Our target was a lipocalin-like domain-containing protein from Pseudomonadota. The site of interest lay across several of its β-strands and the loops beside them. All the structures and binding effects you will meet here were computed, and none was measured.

Here is the target's sequence: MSAAHKMTGLLVCLLPLALPAHAATDNRQLLGTWTLTASDNVNPDGSRLHLYGDDPQGTLNFDATGHYSLQIMSKVRPKFAANDKSKGTPEEYRATVVGTQCHFGTYTINEKDHTITMHVEHATYSNWEGANLTWPYTVDSERATFTVPHPSIGGPGVYGEIAYVRTH

And here is the 65-residue minibinder we started from: SSSSSSEADEAYESFLFRMIRLLREALQNTDDEEDRKIARKMLRMVFKMYQRFPKSQGDDDYFAL

Computed backbone of the complex, before any changes:
């Protein structure tokens, strides 16, 4: 058991007293359409792994009825040589699948924790259907960032960051 | 153990999420490199604490490399 594990109890007791200025954040700040600027894993030394390349493309929309939609695409995806989706090469299929992430569903905001939970109804990677993705976020009038606190790739202390700017 | 529904586990998880928010805001808003180093160390600790939860509480953020 590491020393960090034993420190957990002390931190729980002290930190809630420090949040007066930001407790009133209106969840309406996330409403609308956002343009993706980065999707990275951040290593403990601050270096970054760009999950969808250096220039990822995508949008994220949150509407007032409680629905969201998310699309991420690597800019480097092949065109199918046969121009027929049923006649791709294995590499064409692989690169298209791993370079694309789309999902939609409903969302809820926990204002106390400042997290968003996306309830995935459907996804291009169908293994995610029915998943609940809970991400800490920050938001202002122009920018939104989302933290992936337990990414599937990377060692201890690695976290994901998905960054957006508001679409005008 | 994967007791994600207990009140103690939920309170601890909630505390860790609030710590993550505060530390990321500190990193975004401070110019002092020593303060940034401290915030990064604390953030690394908090992520390691969170990552001791079973993955049923976290995301499966699978992606292309």

Each mutant carried one substitution in the best design so far, which I'll call the parent, and only an improvement replaced that parent.

We began with M19D, in the binder's first helix, and predicted binding was reduced. A hydrophobic side chain had become a short, charged one less suited to a helix. But neither the parent nor the mutant could be placed reliably on the target, so contacts offered no explanation.

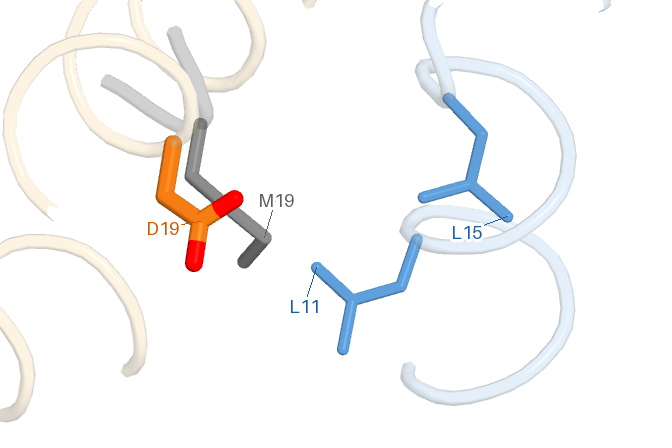
M19D, with the old side chain in gray, the new one in orange, and target residues L11 and L15 in blue. In every panel, a dashed line is a polar contact in that particular model; the text counts only contacts that most of the models share.

Next door, R18E also gave a predicted loss. This substitution turned a positive charge negative, and the binder still had no dependable position on the target. We could not tie the loss to any particular interaction, and the starting design remained the parent.

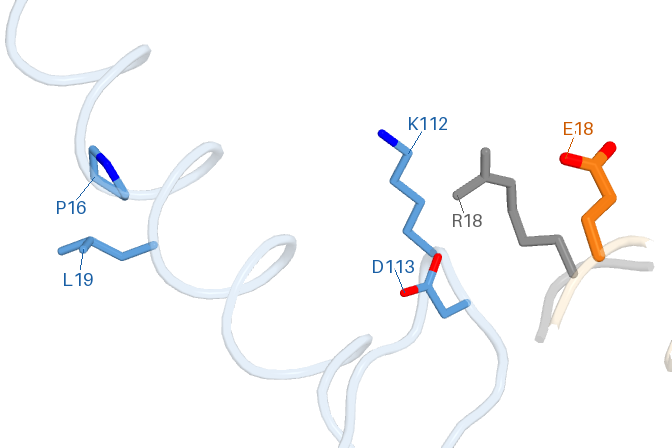
R18E, shown with target residues P16, L19, K112 and D113.

With R24M, farther along the same helix, predicted binding was improved. The binder now took up a well-defined position, with M24 lying against target strand residues P136, Y137, T138, T145, F146 and T147. Methionine is flexible and nonpolar, so it could plausibly settle onto this patch without the cost of burying arginine's charge. This mutant became the parent.

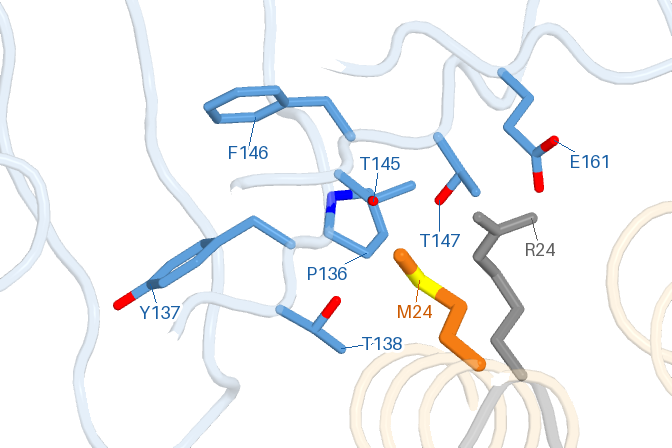
R24M, with the target stretches P136 to T138 and T145 to T147.

At that same position, M24T made the modelled interface deteriorate. Where methionine had spanned the patch, threonine reached only target T138. The binder shifted, and new contacts from its R18 and D61 did not make up the difference. Threonine was probably too short for the job, so methionine stayed.

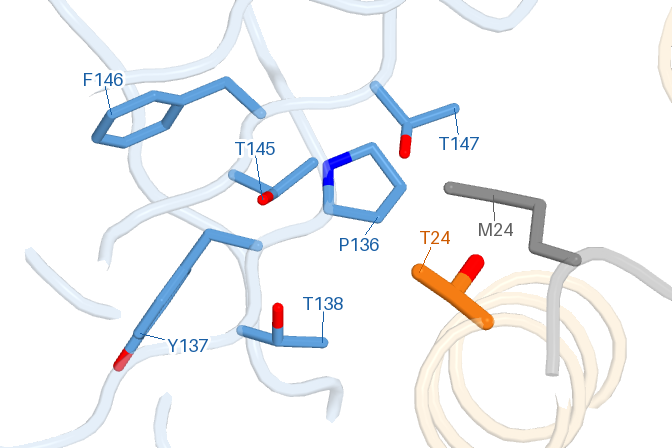
M24T, with target residues P136 to T138 and T145 to T147.

F17W, also in the first helix, reduced predicted binding. Tryptophan kept phenylalanine's contacts with target D113, T115, T134 and P136, and even added P149. However, the binder moved, and its Q51 lost hydrogen bonds to the backbone of target G157 and V158. The larger ring seems to have gained local contact at the expense of another part of the interface.

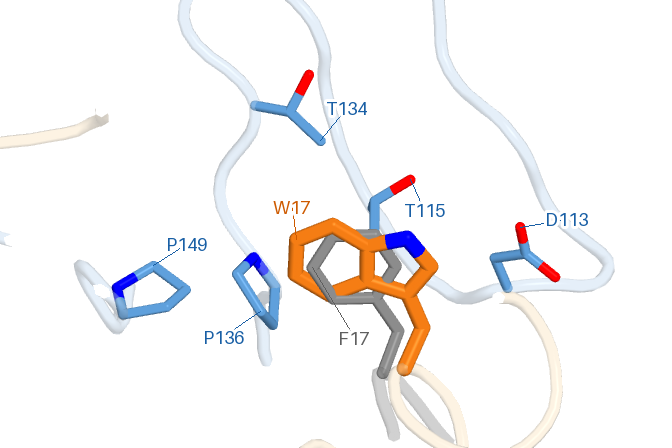
F17W, with target residues D113, T115, T134, P136 and P149.

Over in the second helix, R40I brought a predicted loss. Binder R40 had been near target R48, and you might expect that removing one of those positive charges would help. Yet isoleucine found no lasting contact, and the binder shifted, bringing its R44 against target G157. These contacts did not explain the loss, and R40 was retained.

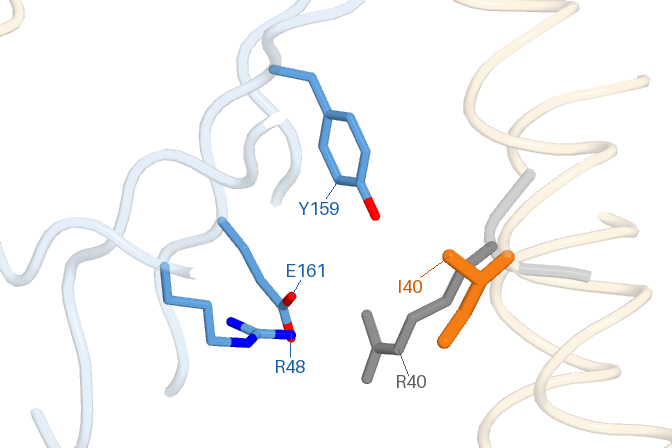
R40I, shown with target residues R48, Y159 and E161.

F47V, in that same helix, improved the modelled interface. Phenylalanine had touched target T147, P149 and Y159, whereas valine touched only Y159. As the binder resettled, though, its I20 met target T147 and its R21 formed a hydrogen bond with target H114. The smaller side chain may have let the first helix sit better. V47 was carried forward alongside M24.

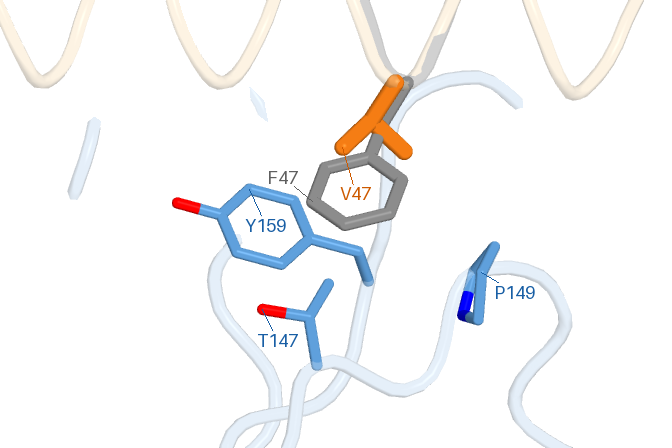
F47V, with target residues T147, P149 and Y159.

With K55T, in a binder loop, predicted binding was essentially unchanged. Lysine had made no persistent contact, and threonine only grazed target H150, although the binder moved. Neither side chain appeared to contribute much, and the parent stood.

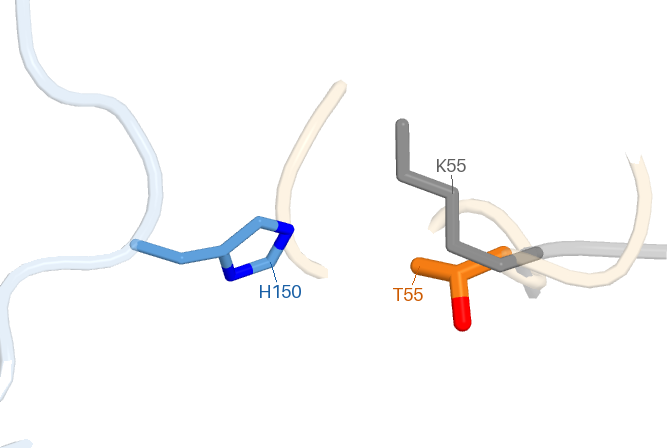
K55T, shown with target residue H150.

Back in the first helix, R21H produced a predicted gain. Arginine had rested against target H114 and hydrogen-bonded to it. Histidine gave up that bond but kept the contact, while also reaching target T138 and forming a hydrogen bond with the backbone of Y137. Its compact ring probably suited the site by offering both a flat surface and a polar group at the right distance. The parent now included H21.

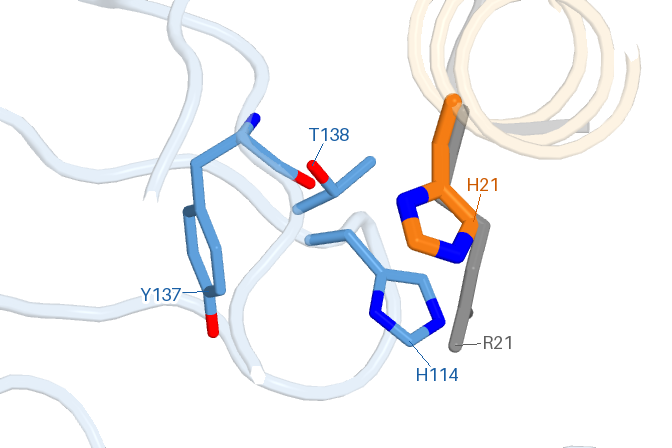
R21H, with the old binder overlaid on the new pose, and target residues H114, Y137 and T138.

With M24Y, predicted binding was sharply reduced. Methionine had nestled between the target stretches P136 to T138 and T145 to T147, but with tyrosine the binder could no longer be placed with any certainty. A likely reading is that a bulky, rigid ring could not adapt to the patch as methionine had. M24 was kept.

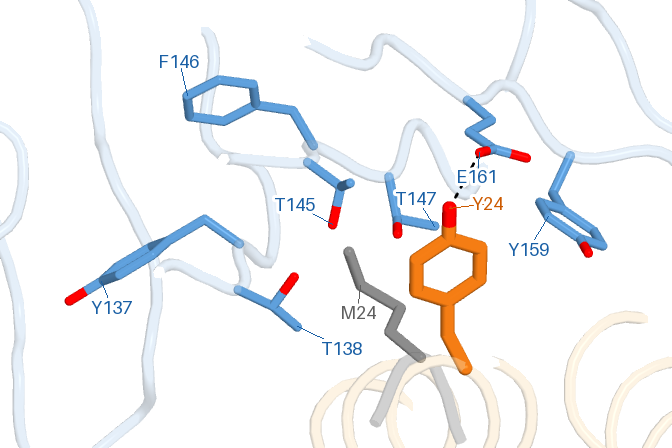
M24Y, with target residues including Y137, T138, T145, F146 and T147.

L65G, at the binder's C-terminus, left the modelled interface about as good as before. Leucine had no regular partner on the target, and glycine merely brushed target S152. The side chain looked dispensable, but removing it earned no place in the parent.

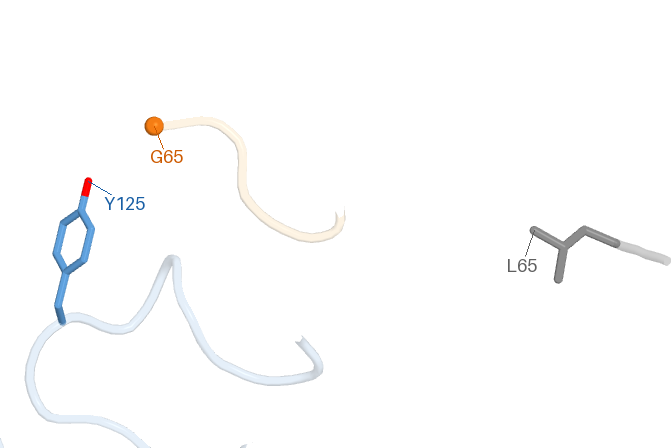
L65G, with the old binder overlaid on the new pose, and target residue Y125.

M49E, in the second helix, caused a large predicted loss. Neither residue made sustained contact with the target, yet the binder shifted. Its S14 and F17 lost their interactions with target D113, while its Q28 picked up target D140 and R143. Perhaps methionine had helped hold the binder's helices together and a charge disturbed them, although the contacts could not establish that. The substitution was discarded.

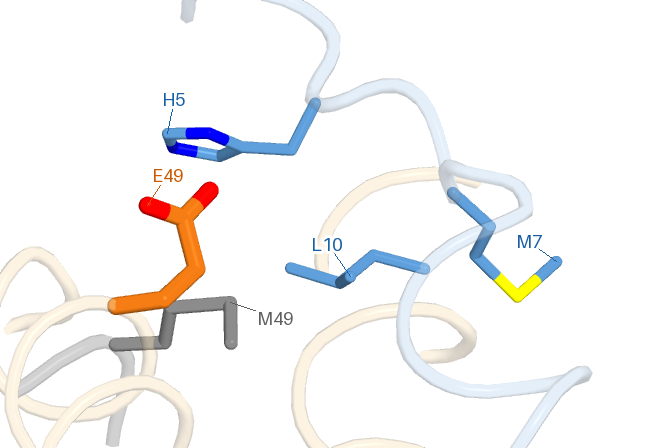
M49E, shown with target residues H5, M7 and L10.

In the binder's tail, F63R made little difference to predicted binding. Phenylalanine had not engaged the target consistently, and arginine made only glancing contact with target W128, H150, P151 and S152. Such light touches apparently added little, and the parent kept F63.

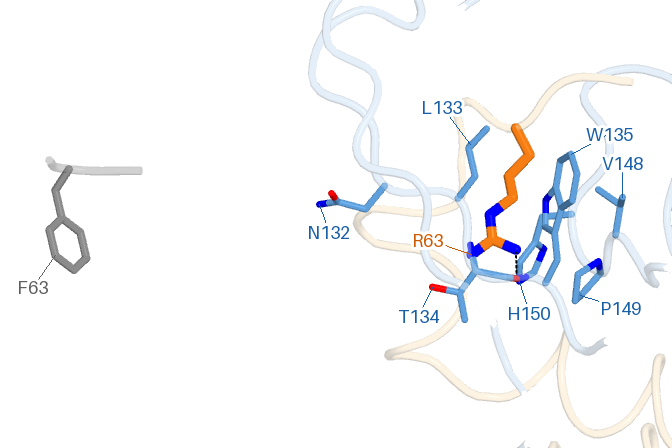
F63R, with the old binder overlaid on the new pose, and target residues N132 to W135 and V148 to H150.

R44P, in the second helix, gave neither a clear predicted gain nor a loss. Arginine had hydrogen-bonded to the backbone of the target's P44 and leaned on G46 and Y159. The new proline instead touched target P44 and G157. Proline usually strains a helix, but the binder shifted and made other contacts, including a hydrogen bond from its N29 to target R143, which may have compensated. The parent retained arginine.

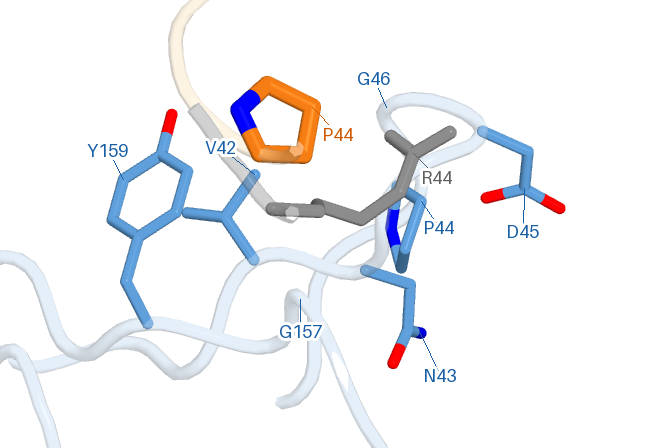
Binder substitution R44P, with target residues V42 to G46, G157 and Y159.

After L23M, in the first helix, predicted binding was about the same. Neither hydrophobic side chain had a stable target contact. Binder R44 lost its hydrogen bond to the backbone of target P44, again suggesting that this bond was not essential. The substitution was not kept.

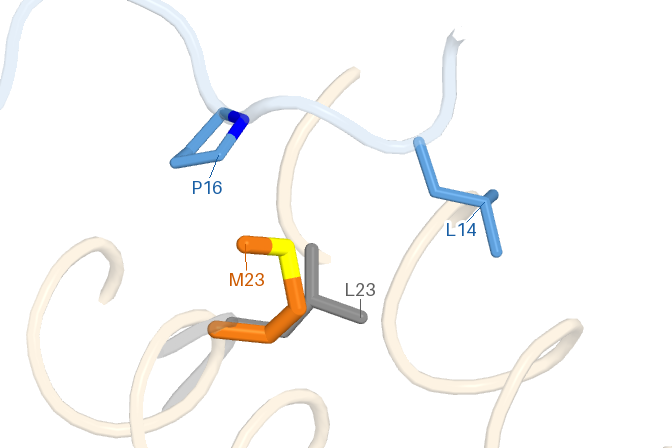
L23M, shown with target residues L14 and P16.

E25I likewise left predicted binding roughly level. Both glutamate and isoleucine lay against target T138, so that contact did not seem to need a charge. Elsewhere, contacts were traded, with binder K48 replacing Q51 against target G157, for example. We stayed with the parent.

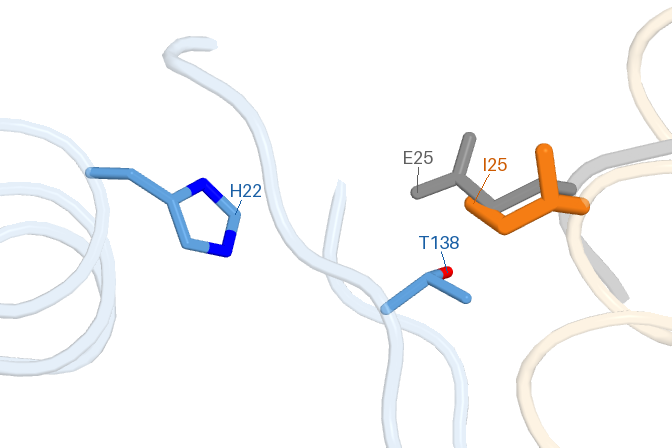
E25I, with target residues H22 and T138.

With L22K, the modelled interface was no better or worse to speak of. Neither leucine nor lysine held on to the target. The binder shifted, its V47 and K48 meeting target G157 as its E25 left T138, and those exchanges apparently balanced out. L22 remained.

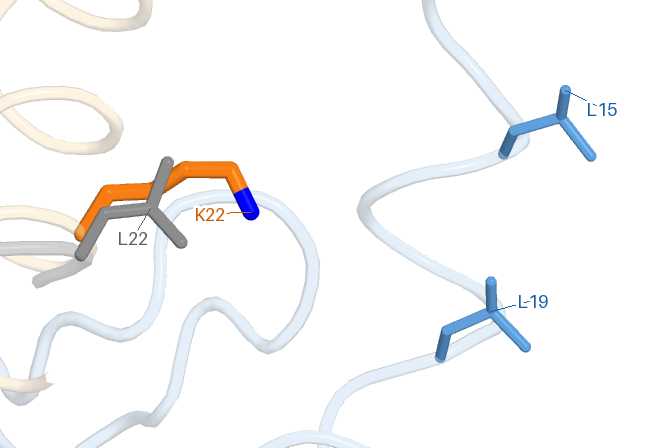
L22K, shown with target residues L15 and L19.

Q51N, in the second helix, reduced predicted binding. Glutamine had formed hydrogen bonds with the backbone of target P149, G157 and V158. Asparagine kept the bond to P149 and the contact with H150, but lost the bonds to G157 and V158. It offers the same amide on a chain one carbon shorter, so reach was probably what mattered. Glutamine stayed.

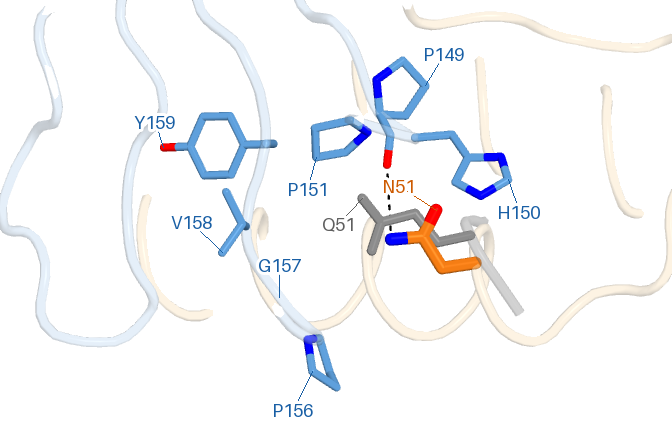
Q51N, with target residues P149 to P151 and P156 to Y159.

With H21L, the modelled interface deteriorated. Leucine still touched target H114 and now met P136, but it lost histidine's contact with T138, and its side chain could not hydrogen-bond to the backbone of Y137. The binder also moved, separating its S14 and F17 from target D113. Hydrophobic contact alone seemed a poor substitute for the polar ring.

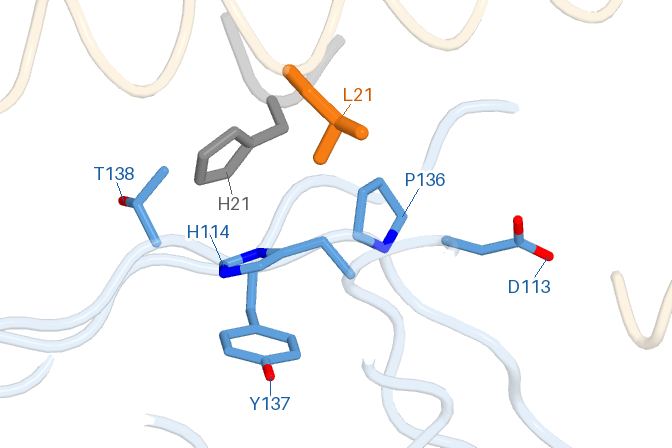
H21L, with target residues D113, H114, P136, Y137 and T138.

So the best design combined R24M, F47V and R21H. Its predicted binding was greatly improved over the start, and its interface was modelled with confidence.

Here is its sequence: SSSSSSEADEAYESFLFRMIHLLMEALQNTDDEEDRKIARKMLRMVVKMYQRFPKSQGDDDYFAL

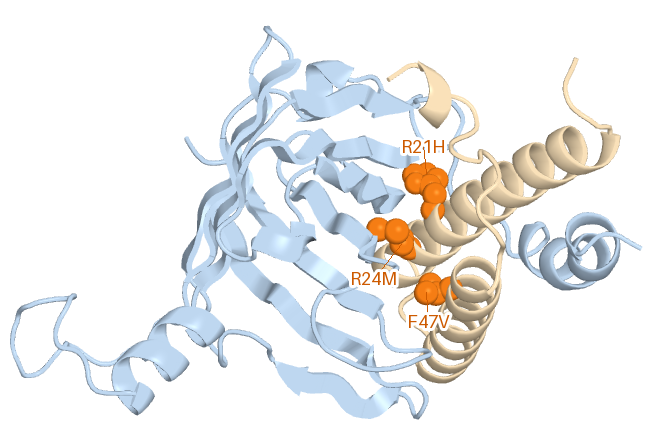
The whole final complex, with the target in pale blue, the binder in pale orange, and the substituted side chains H21, M24 and V47 as orange spheres.

What, then, did this target want from a binder? On the first helix, the predictions favored a flexible, nonpolar side chain at position 24, covering the target strands around Y137 and F146. Methionine did better there than charged arginine, short threonine or, especially, bulky tyrosine. Nearby, they favored histidine at 21, able both to touch target H114 and to bond to the backbone of Y137, and phenylalanine over tryptophan at 17.

On the second helix, they favored a small hydrophobic residue at 47, against target Y159, and glutamine at 51, long enough to reach the backbone of target G157 and V158. Binder I20, Q28, L43 and Y50 also lined the modelled interface, though they were never varied. The substitutions tried at 22, 23, 25 and 44, and in the tail, mattered little.

The predictions argued against glutamate at 49, even without a direct target contact, and against isoleucine at 40, even though it removed an apparent charge repulsion. Above all, they favored side chains sized to let both helices meet the target together, without extra bulk at 17, 24 or 47 and without giving up the hydrogen bonds from 21 and 51 to the target's backbone.